# Mutations in a minibinder against a Treponema parvum GntR family regulator

The target is a GntR family transcriptional regulator from Treponema parvum.

Target sequence: MQMKRLTASDQIYEILRSQILFLELKPGGDLNMQKLLTQTGMSRSPLRDALLRLQKDNLVEIFPQRGSRISKINLKQVEVERFMRLTMELAVVPSFAEICAKEHLFKMRTAIESQKIALENKDYAGFLNNDDSFHKIIFTETGMERLWNISQNQSGNYRRIRFLSGNIPGVLNKILDEHEMIMEAFSKKDGEKALELEKAHLTKLLTELDIMTKKYPDYFEA

Starting binder sequence: MDVFDLVDKGKLTKKEARELVVRLMKEYGDNGEYADLFEKVIKKLDEGYSPEEAFKELKKKLK

Co-folded model of the target and the binder:
């Protein structure tokens, strides 16, 4: 298990990726290389390597001799990324429903209770991280963790929209209610109901996009 | 310090008790033996029981 040790570049990458996905670093905002070097105390090489990885993930744009910028959210890619997530998850749900056991339901309960705490504390990043924990179980316990990782690493537009949607009143509470119903369907081994609930759960973001683009016009590509 | 020391002294708020139970759930998550006890703690906290009463059975098991 020692193969999970992170390099300096890996650590910088994960920190910056988190800040971008949770909008601490705003879409369209400039990245100041010198400020980052000063704040982290790290050399230029690991930071540049991290930025190149973020560019490969479409989270950062690097302009030679002009600096770097956080990519704006691309609405066409939000739909592609949402569709990728929906189709992958729905394909795995029946297999998970067949194998779902007490230990899997316990992990889902743990994620739900963590989300409740995050919501109460207004920790919206924590809420989304535990949302990931809830859904990831379906993939990991069916041997499909590679699909989960591909989806998450290639969903920067969708994930940033998911974070923004948390600012819409009632959205996070509704997500909690939906997770309870999904977990109940799995506890009854009702794969058909679980599919129905997951489809509705992962589709509803479409109704919120118009609100977000009007409220945050500078975050989106024109 | 014993993890239940604050529970025994009555110094946890209900919010802090929920945070404690979730922390313990994450720590013991691979052990199905404790799963029913954690669900009971959560249920009792939701029903308004004191942290001392809600943790009573779990505390005995973790001793």

All structures are computed, and each effect comes from comparing predicted interfaces rather than from measurement.

## Binder helices 4 and 3

The mutation p.Lys56Glu probably makes no difference to predicted binding. Binder position 56 lies in helix 4, where neither lysine nor glutamate keeps a contact with the target, so the reversed charge appears to have no partner to attract or repel. The starting design remains the parent sequence, the best so far and the basis for the next mutant.

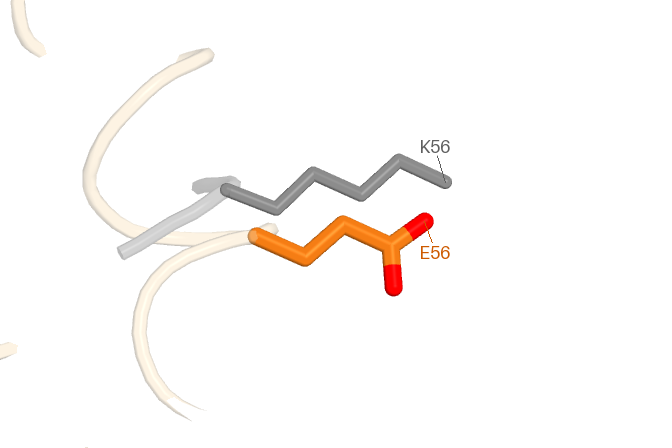
Close-up of p.Lys56Glu, with the old side chain gray and the new one orange; target residues, blue in the close-ups, are too distant to be drawn here. Each close-up shows one of several predicted models, with close polar atoms joined by dashes; only those that persist from model to model count as bonds in the text.

Engagement of the target by the p.Asp36Val mutant is predicted to wane. Binder Asp36, in helix 3, forms a salt bridge with target Lys102, whereas the uncharged valine makes no lasting contact. Elsewhere, binder Lys15 leaves target Glu120, and binder Arg18 settles against target Ile117. Like charges also draw together: binder Arg18 nears target Lys116, and binder Asp46 nears target Glu113. The lost salt bridge is the most direct explanation, though these repulsions may contribute. The mutation is discarded.

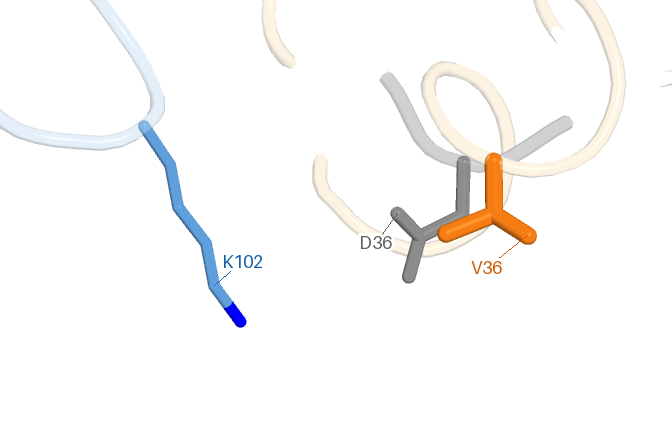
Close-up of p.Asp36Val with target Lys102.

The models point to p.Gly32Pro as a gain for binding. Glycine at this position, early in binder helix 3, has no steady hold on the target. The proline ring rests against target Glu103, and binder Ala35 gains a contact with target Lys102. The benefit plausibly comes from placing a side chain where there was none, perhaps helped by a backbone less flexible than that of glycine. This mutant becomes the parent sequence.

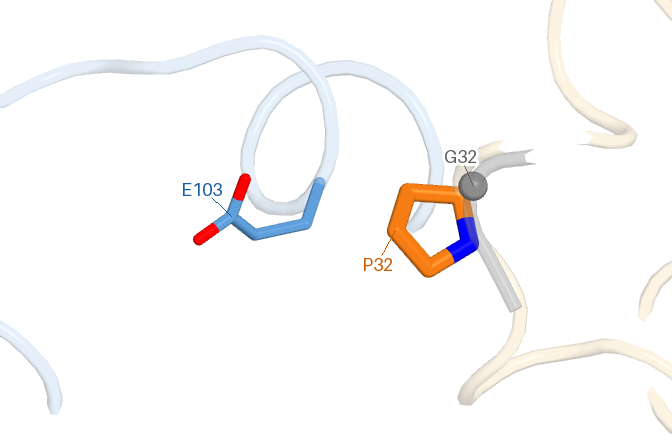
Close-up of p.Gly32Pro with target Glu103.

The p.Lys40Asn mutant, built from the new parent sequence, is predicted to be the stronger binder. Neither lysine nor asparagine at this helix 3 position makes a persistent target contact, and the recently acquired contact between binder Ala35 and target Lys102 disappears. The contacts therefore do not explain the gain. Removing a positive charge might suit a target surface bearing Lys102, Lys107 and Arg109, but this is conjecture. The mutation joins p.Gly32Pro in the parent sequence.

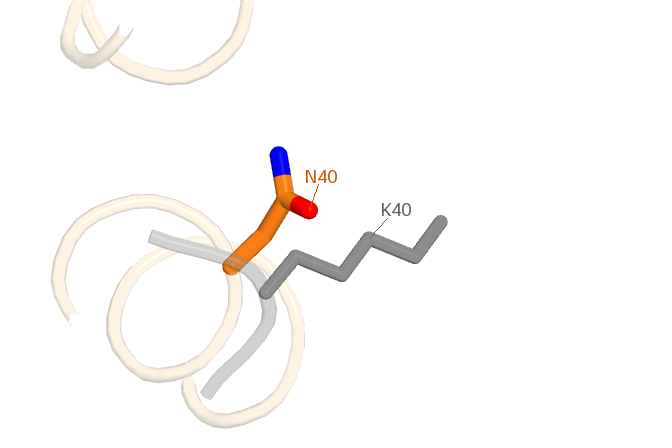
Close-up of p.Lys40Asn, with no target residue near enough to be drawn.

Modelled against the target, p.Glu39Gln gives a loss in affinity. Binder Glu39, in helix 3, lies against target Arg109, which glutamine only grazes. Binder Lys15 also loses its contact with target Glu120. Because the two side chains are nearly the same size, the result suggests that a negative charge helps beside the arginine, even without a defined salt bridge. Glu39 is retained.

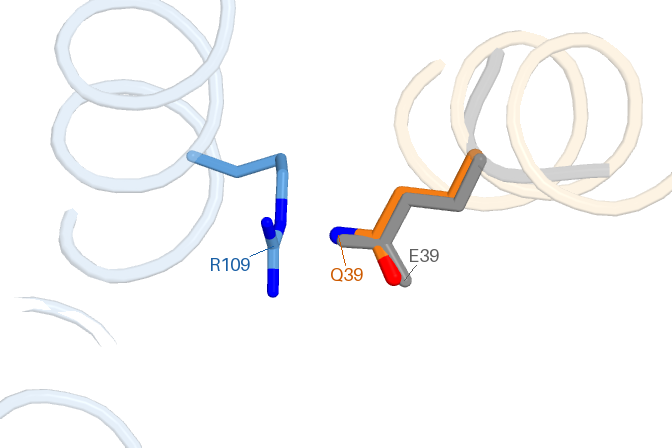
Close-up of p.Glu39Gln with target Arg109.

The mutation p.Asp36Glu probably impairs binding, according to the prediction. Glutamate preserves the negative charge, yet the salt bridge to target Lys102 is lost and no stable contact replaces it at this position. Binder Pro32 now meets Lys102, without making up the difference. Charge alone thus seems insufficient: the extra methylene group may leave the carboxylate poorly placed for the lysine. The parent sequence keeps Asp36.

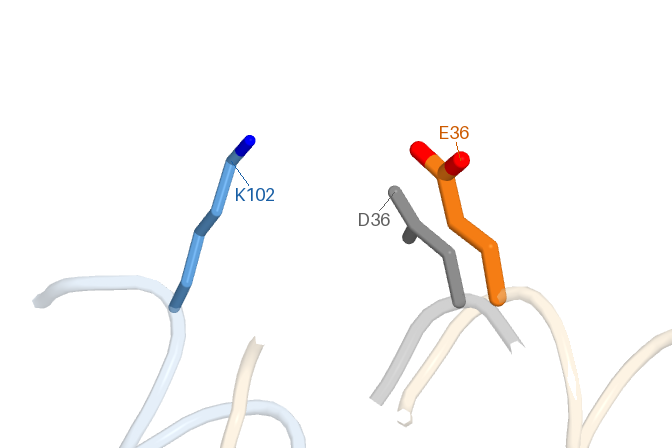
Close-up of p.Asp36Glu with target Lys102.

## Binder helices 2 and 3

Predicted engagement of the target weakens with p.Val22Ile. Binder Val22, in helix 2, nestles against target Glu113, Ser114 and Ile117, and isoleucine meets the same residues. Farther along the interface, however, binder Lys15 separates from target Glu120. One reading is that valine already fills the available space, so the added carbon brings no new partner and nudges the helix out of position. The mutation is not carried forward.

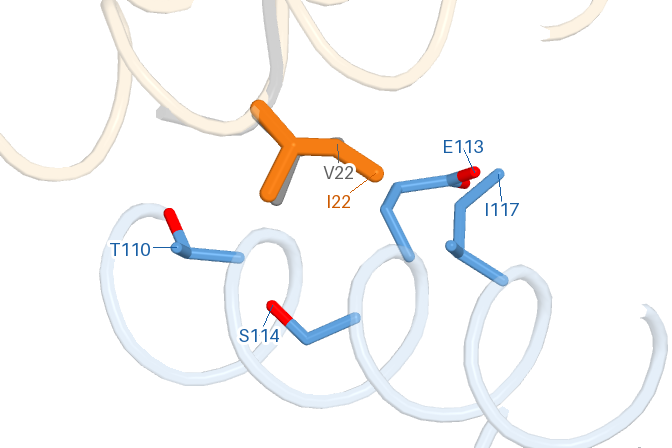
Close-up of p.Val22Ile with target Thr110, Glu113, Ser114 and Ile117.

Judging by the models, p.Lys14Pro is a large loss for binding. Binder Lys14, near the start of helix 2, has no regular target contact, and the mutant cannot be placed on the target with confidence. No particular contact can be blamed. Proline may alter the backbone leading into binder Lys15 and Glu19, which both hydrogen-bond to target Asn121, but the cause remains uncertain. The parent sequence is unchanged.

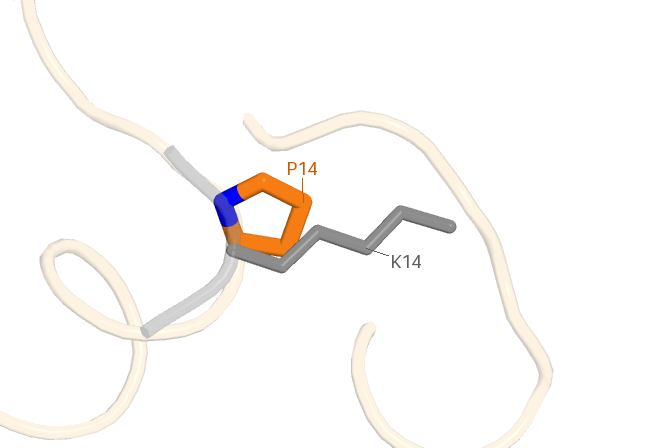
Close-up of p.Lys14Pro, with the mutant laid onto the pose of the parent sequence and no target residue near enough to be drawn.

Compared with the parent sequence from which it derives, p.Asp36Ser is predicted to be a much weaker binder. Serine is small and polar but uncharged, and it keeps no contact with the target in place of the salt bridge to Lys102. Valine, glutamate and serine all forfeit that bridge and all fare worse, which suggests that both the charge and the length of aspartate matter. The contacts do not show why serine costs the most. Asp36 stays.

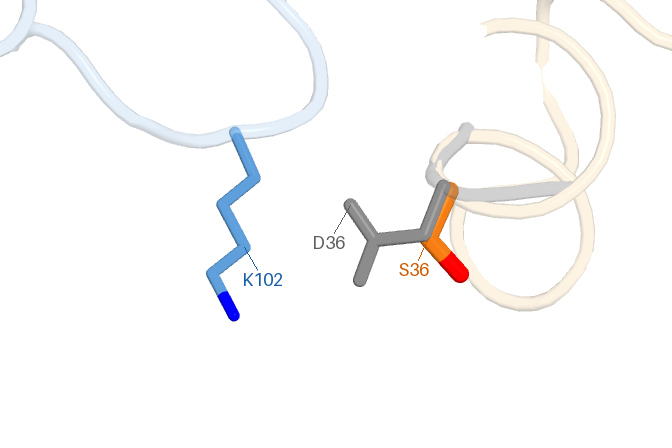
Close-up of p.Asp36Ser with target Lys102.

For p.Arg18Trp, the computed result is a large loss in affinity. Binder Arg18, in helix 2, only brushes target Ile117, and the bulky tryptophan achieves no more than glancing contact with Ile117 and Glu113. Binder Ala35 and Ile42 gain contacts with target Lys102 and Arg109, respectively, while binder Lys15 loses target Glu120. The indole ring apparently finds no pocket, and the shifted contacts hint at a reseated binder. Losing a positive charge near Glu113 may add to the cost. The mutation is discarded.

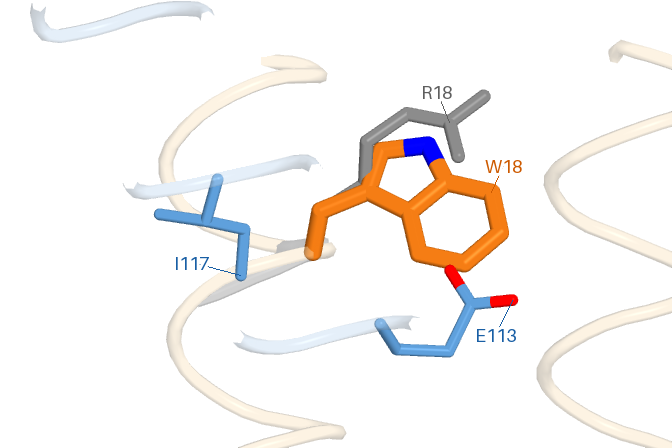
Close-up of p.Arg18Trp with target Glu113 and Ile117.

The mutation p.Phe38Pro probably impairs predicted binding severely. Binder Phe38, within helix 3, lies against target Phe106. Proline still reaches Phe106, but binder Pro32 comes away from target Glu103. Proline offers less nonpolar surface than phenylalanine and lacks the backbone hydrogen-bond donor that a helix needs. Either poorer packing or a distorted helix could therefore be responsible, and this mutant cannot distinguish them. Phe38 is retained.

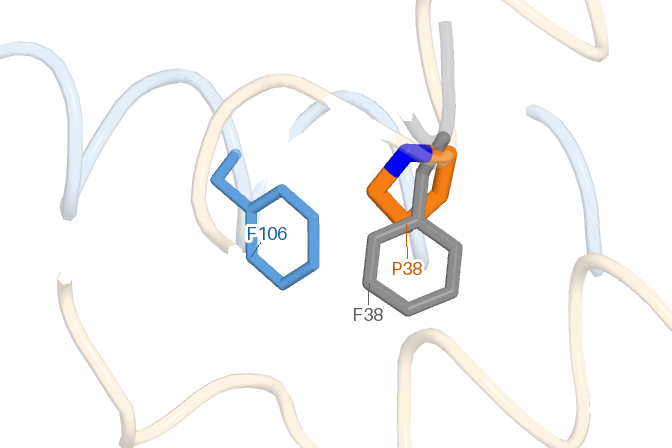
Close-up of p.Phe38Pro with target Phe106.

## The binder loop and the start of helix 3

Engagement of the target by the p.Gly29Ile mutant is predicted to intensify. Binder Gly29, in the loop between helices 2 and 3, merely skims target Phe106 and Lys107. Isoleucine fits firmly against both and also reaches target Thr110. Its branched hydrocarbon side chain likely fills a gap bordered by the aromatic ring, the aliphatic stem of the lysine and the threonine methyl group. The mutation is added to the parent sequence, alongside p.Gly32Pro and p.Lys40Asn.

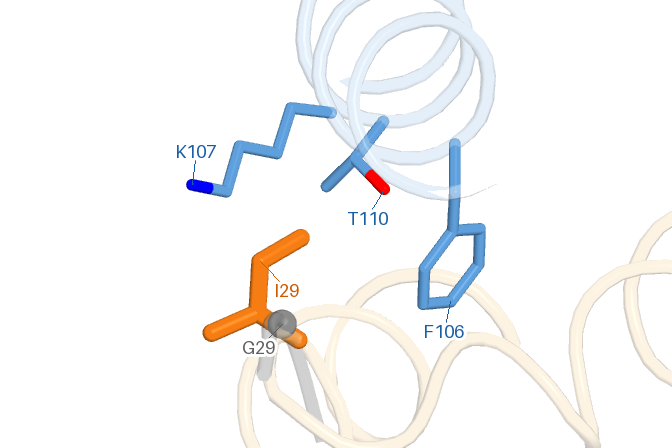
Close-up of p.Gly29Ile with target Phe106, Lys107 and Thr110.

On the computed evidence, p.Pro32Lys is about neutral for binding. Like proline, the lysine lies against target Glu103, and it adds a salt bridge to that residue. Meanwhile, binder Glu39 loses its contact with target Arg109, so the changes may offset each other. The comparable results suggest that the earlier gain over glycine reflects having a side chain against Glu103 more than any property unique to proline. Pro32 remains in the parent sequence.

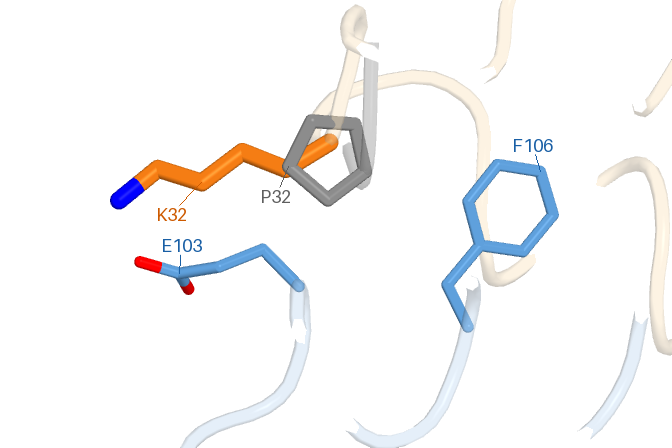
Close-up of p.Pro32Lys with target Glu103 and Phe106.

## Binder helices 1 and 4

Built from the same parent sequence, the p.Leu6Pro mutant is predicted to bind neither more strongly nor more weakly. Position 6 lies in binder helix 1, and neither residue maintains contact with the target. Any local disturbance from proline apparently does not reach the binding face, although this says little about the stability of the binder itself. Leu6 is kept.

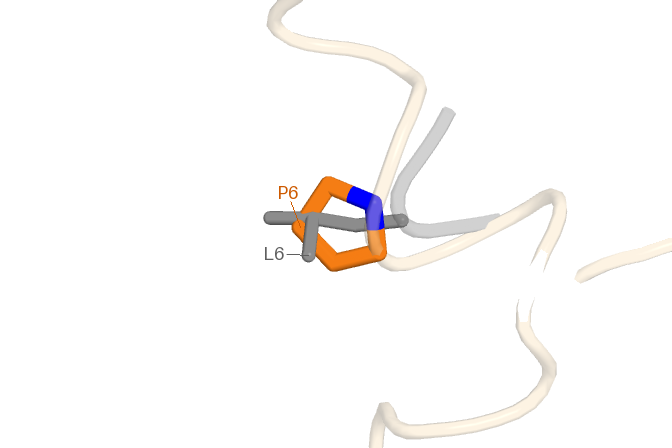
Close-up of p.Leu6Pro, with no target residue near enough to be drawn.

Modelled against the target, p.Lys56Ala shows essentially no change in affinity. Alanine, like the lysine it replaces in binder helix 4, forms no lasting target contact. Together with the glutamate mutant, this suggests that the interface is indifferent to charge and side-chain length at position 56. The mutation is not adopted.

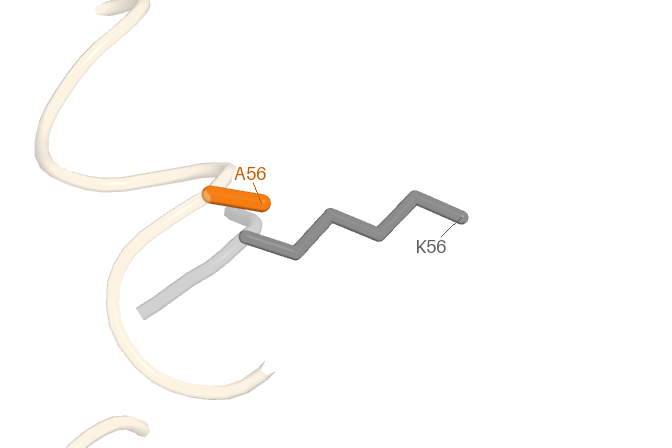
Close-up of p.Lys56Ala, with no target residue near enough to be drawn.

The mutation p.Lys59Ala probably leaves predicted binding as it is. Binder Lys59 also belongs to helix 4, and neither it nor alanine engages the target consistently. Trimming the side chain presumably removes nothing on which the interface depends. The parent sequence is again unchanged.

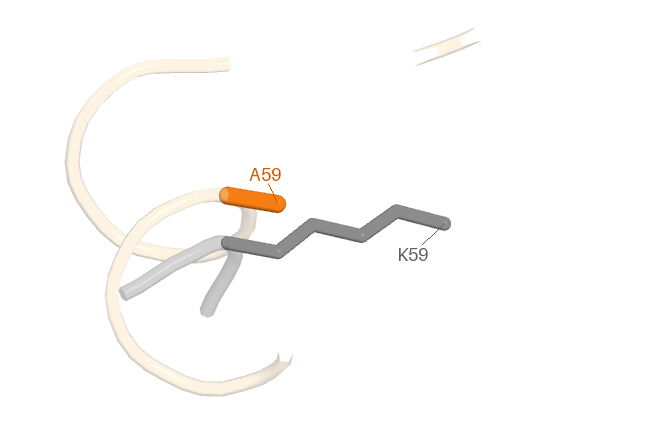
Close-up of p.Lys59Ala, with no target residue near enough to be drawn.

## The complex and the preferences of the target

The best design overall is p.Gly29Ile/p.Gly32Pro/p.Lys40Asn. It is predicted to bind far better than the starting design, and its interface is modelled with confidence.

Final binder sequence: MDVFDLVDKGKLTKKEARELVVRLMKEYIDNPEYADLFENVIKKLDEGYSPEEAFKELKKKLK

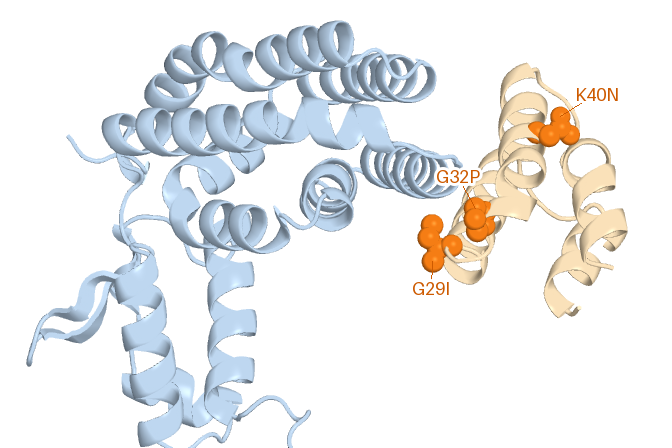
The whole final complex, with the target pale blue, the binder pale orange and the side chains that differ from the start shown as orange spheres.

The predictions favor a binder that covers the helical target surface from Lys102 to Asn121 with closely fitted nonpolar side chains, flanked by polar partners. Target Phe106 is surrounded by binder Met25, Ile29, Ala35 and Phe38. Met25 also meets target Arg109 and Thr110, while Ile29 extends to Lys107 and Thr110. A substantial hydrophobic residue is preferred to glycine at position 29, whereas the site formed by target Glu113, Ser114 and Ile117 prefers the compact Val22 to isoleucine. Binder Ile42 adds contact with Glu113, although its role, like those of Met25 and Ala35, is untested by mutation.

Around this center, the models favor aspartate at binder position 36 for target Lys102, glutamate at 39 beside Arg109, and proline or lysine at 32 against Glu103. Binder Arg18 forms a salt bridge with target Glu113 in the final complex. At the far end, binder Lys15 and Glu19 hydrogen-bond to target Asn121 and rest against Glu120 and Ile117, respectively. Asparagine is preferred to lysine at binder position 40, for reasons the contacts leave open.

The predictions disfavor changing the charge or reach of binder Asp36, neutralizing Glu39, adding bulk at 22, and introducing tryptophan at 18 or proline at 14 or 38. Several of the disfavored mutants also separate binder Lys15 from target Glu120, so that contact appears worth preserving. The changes tried at binder positions 6, 56 and 59 offer no predicted benefit.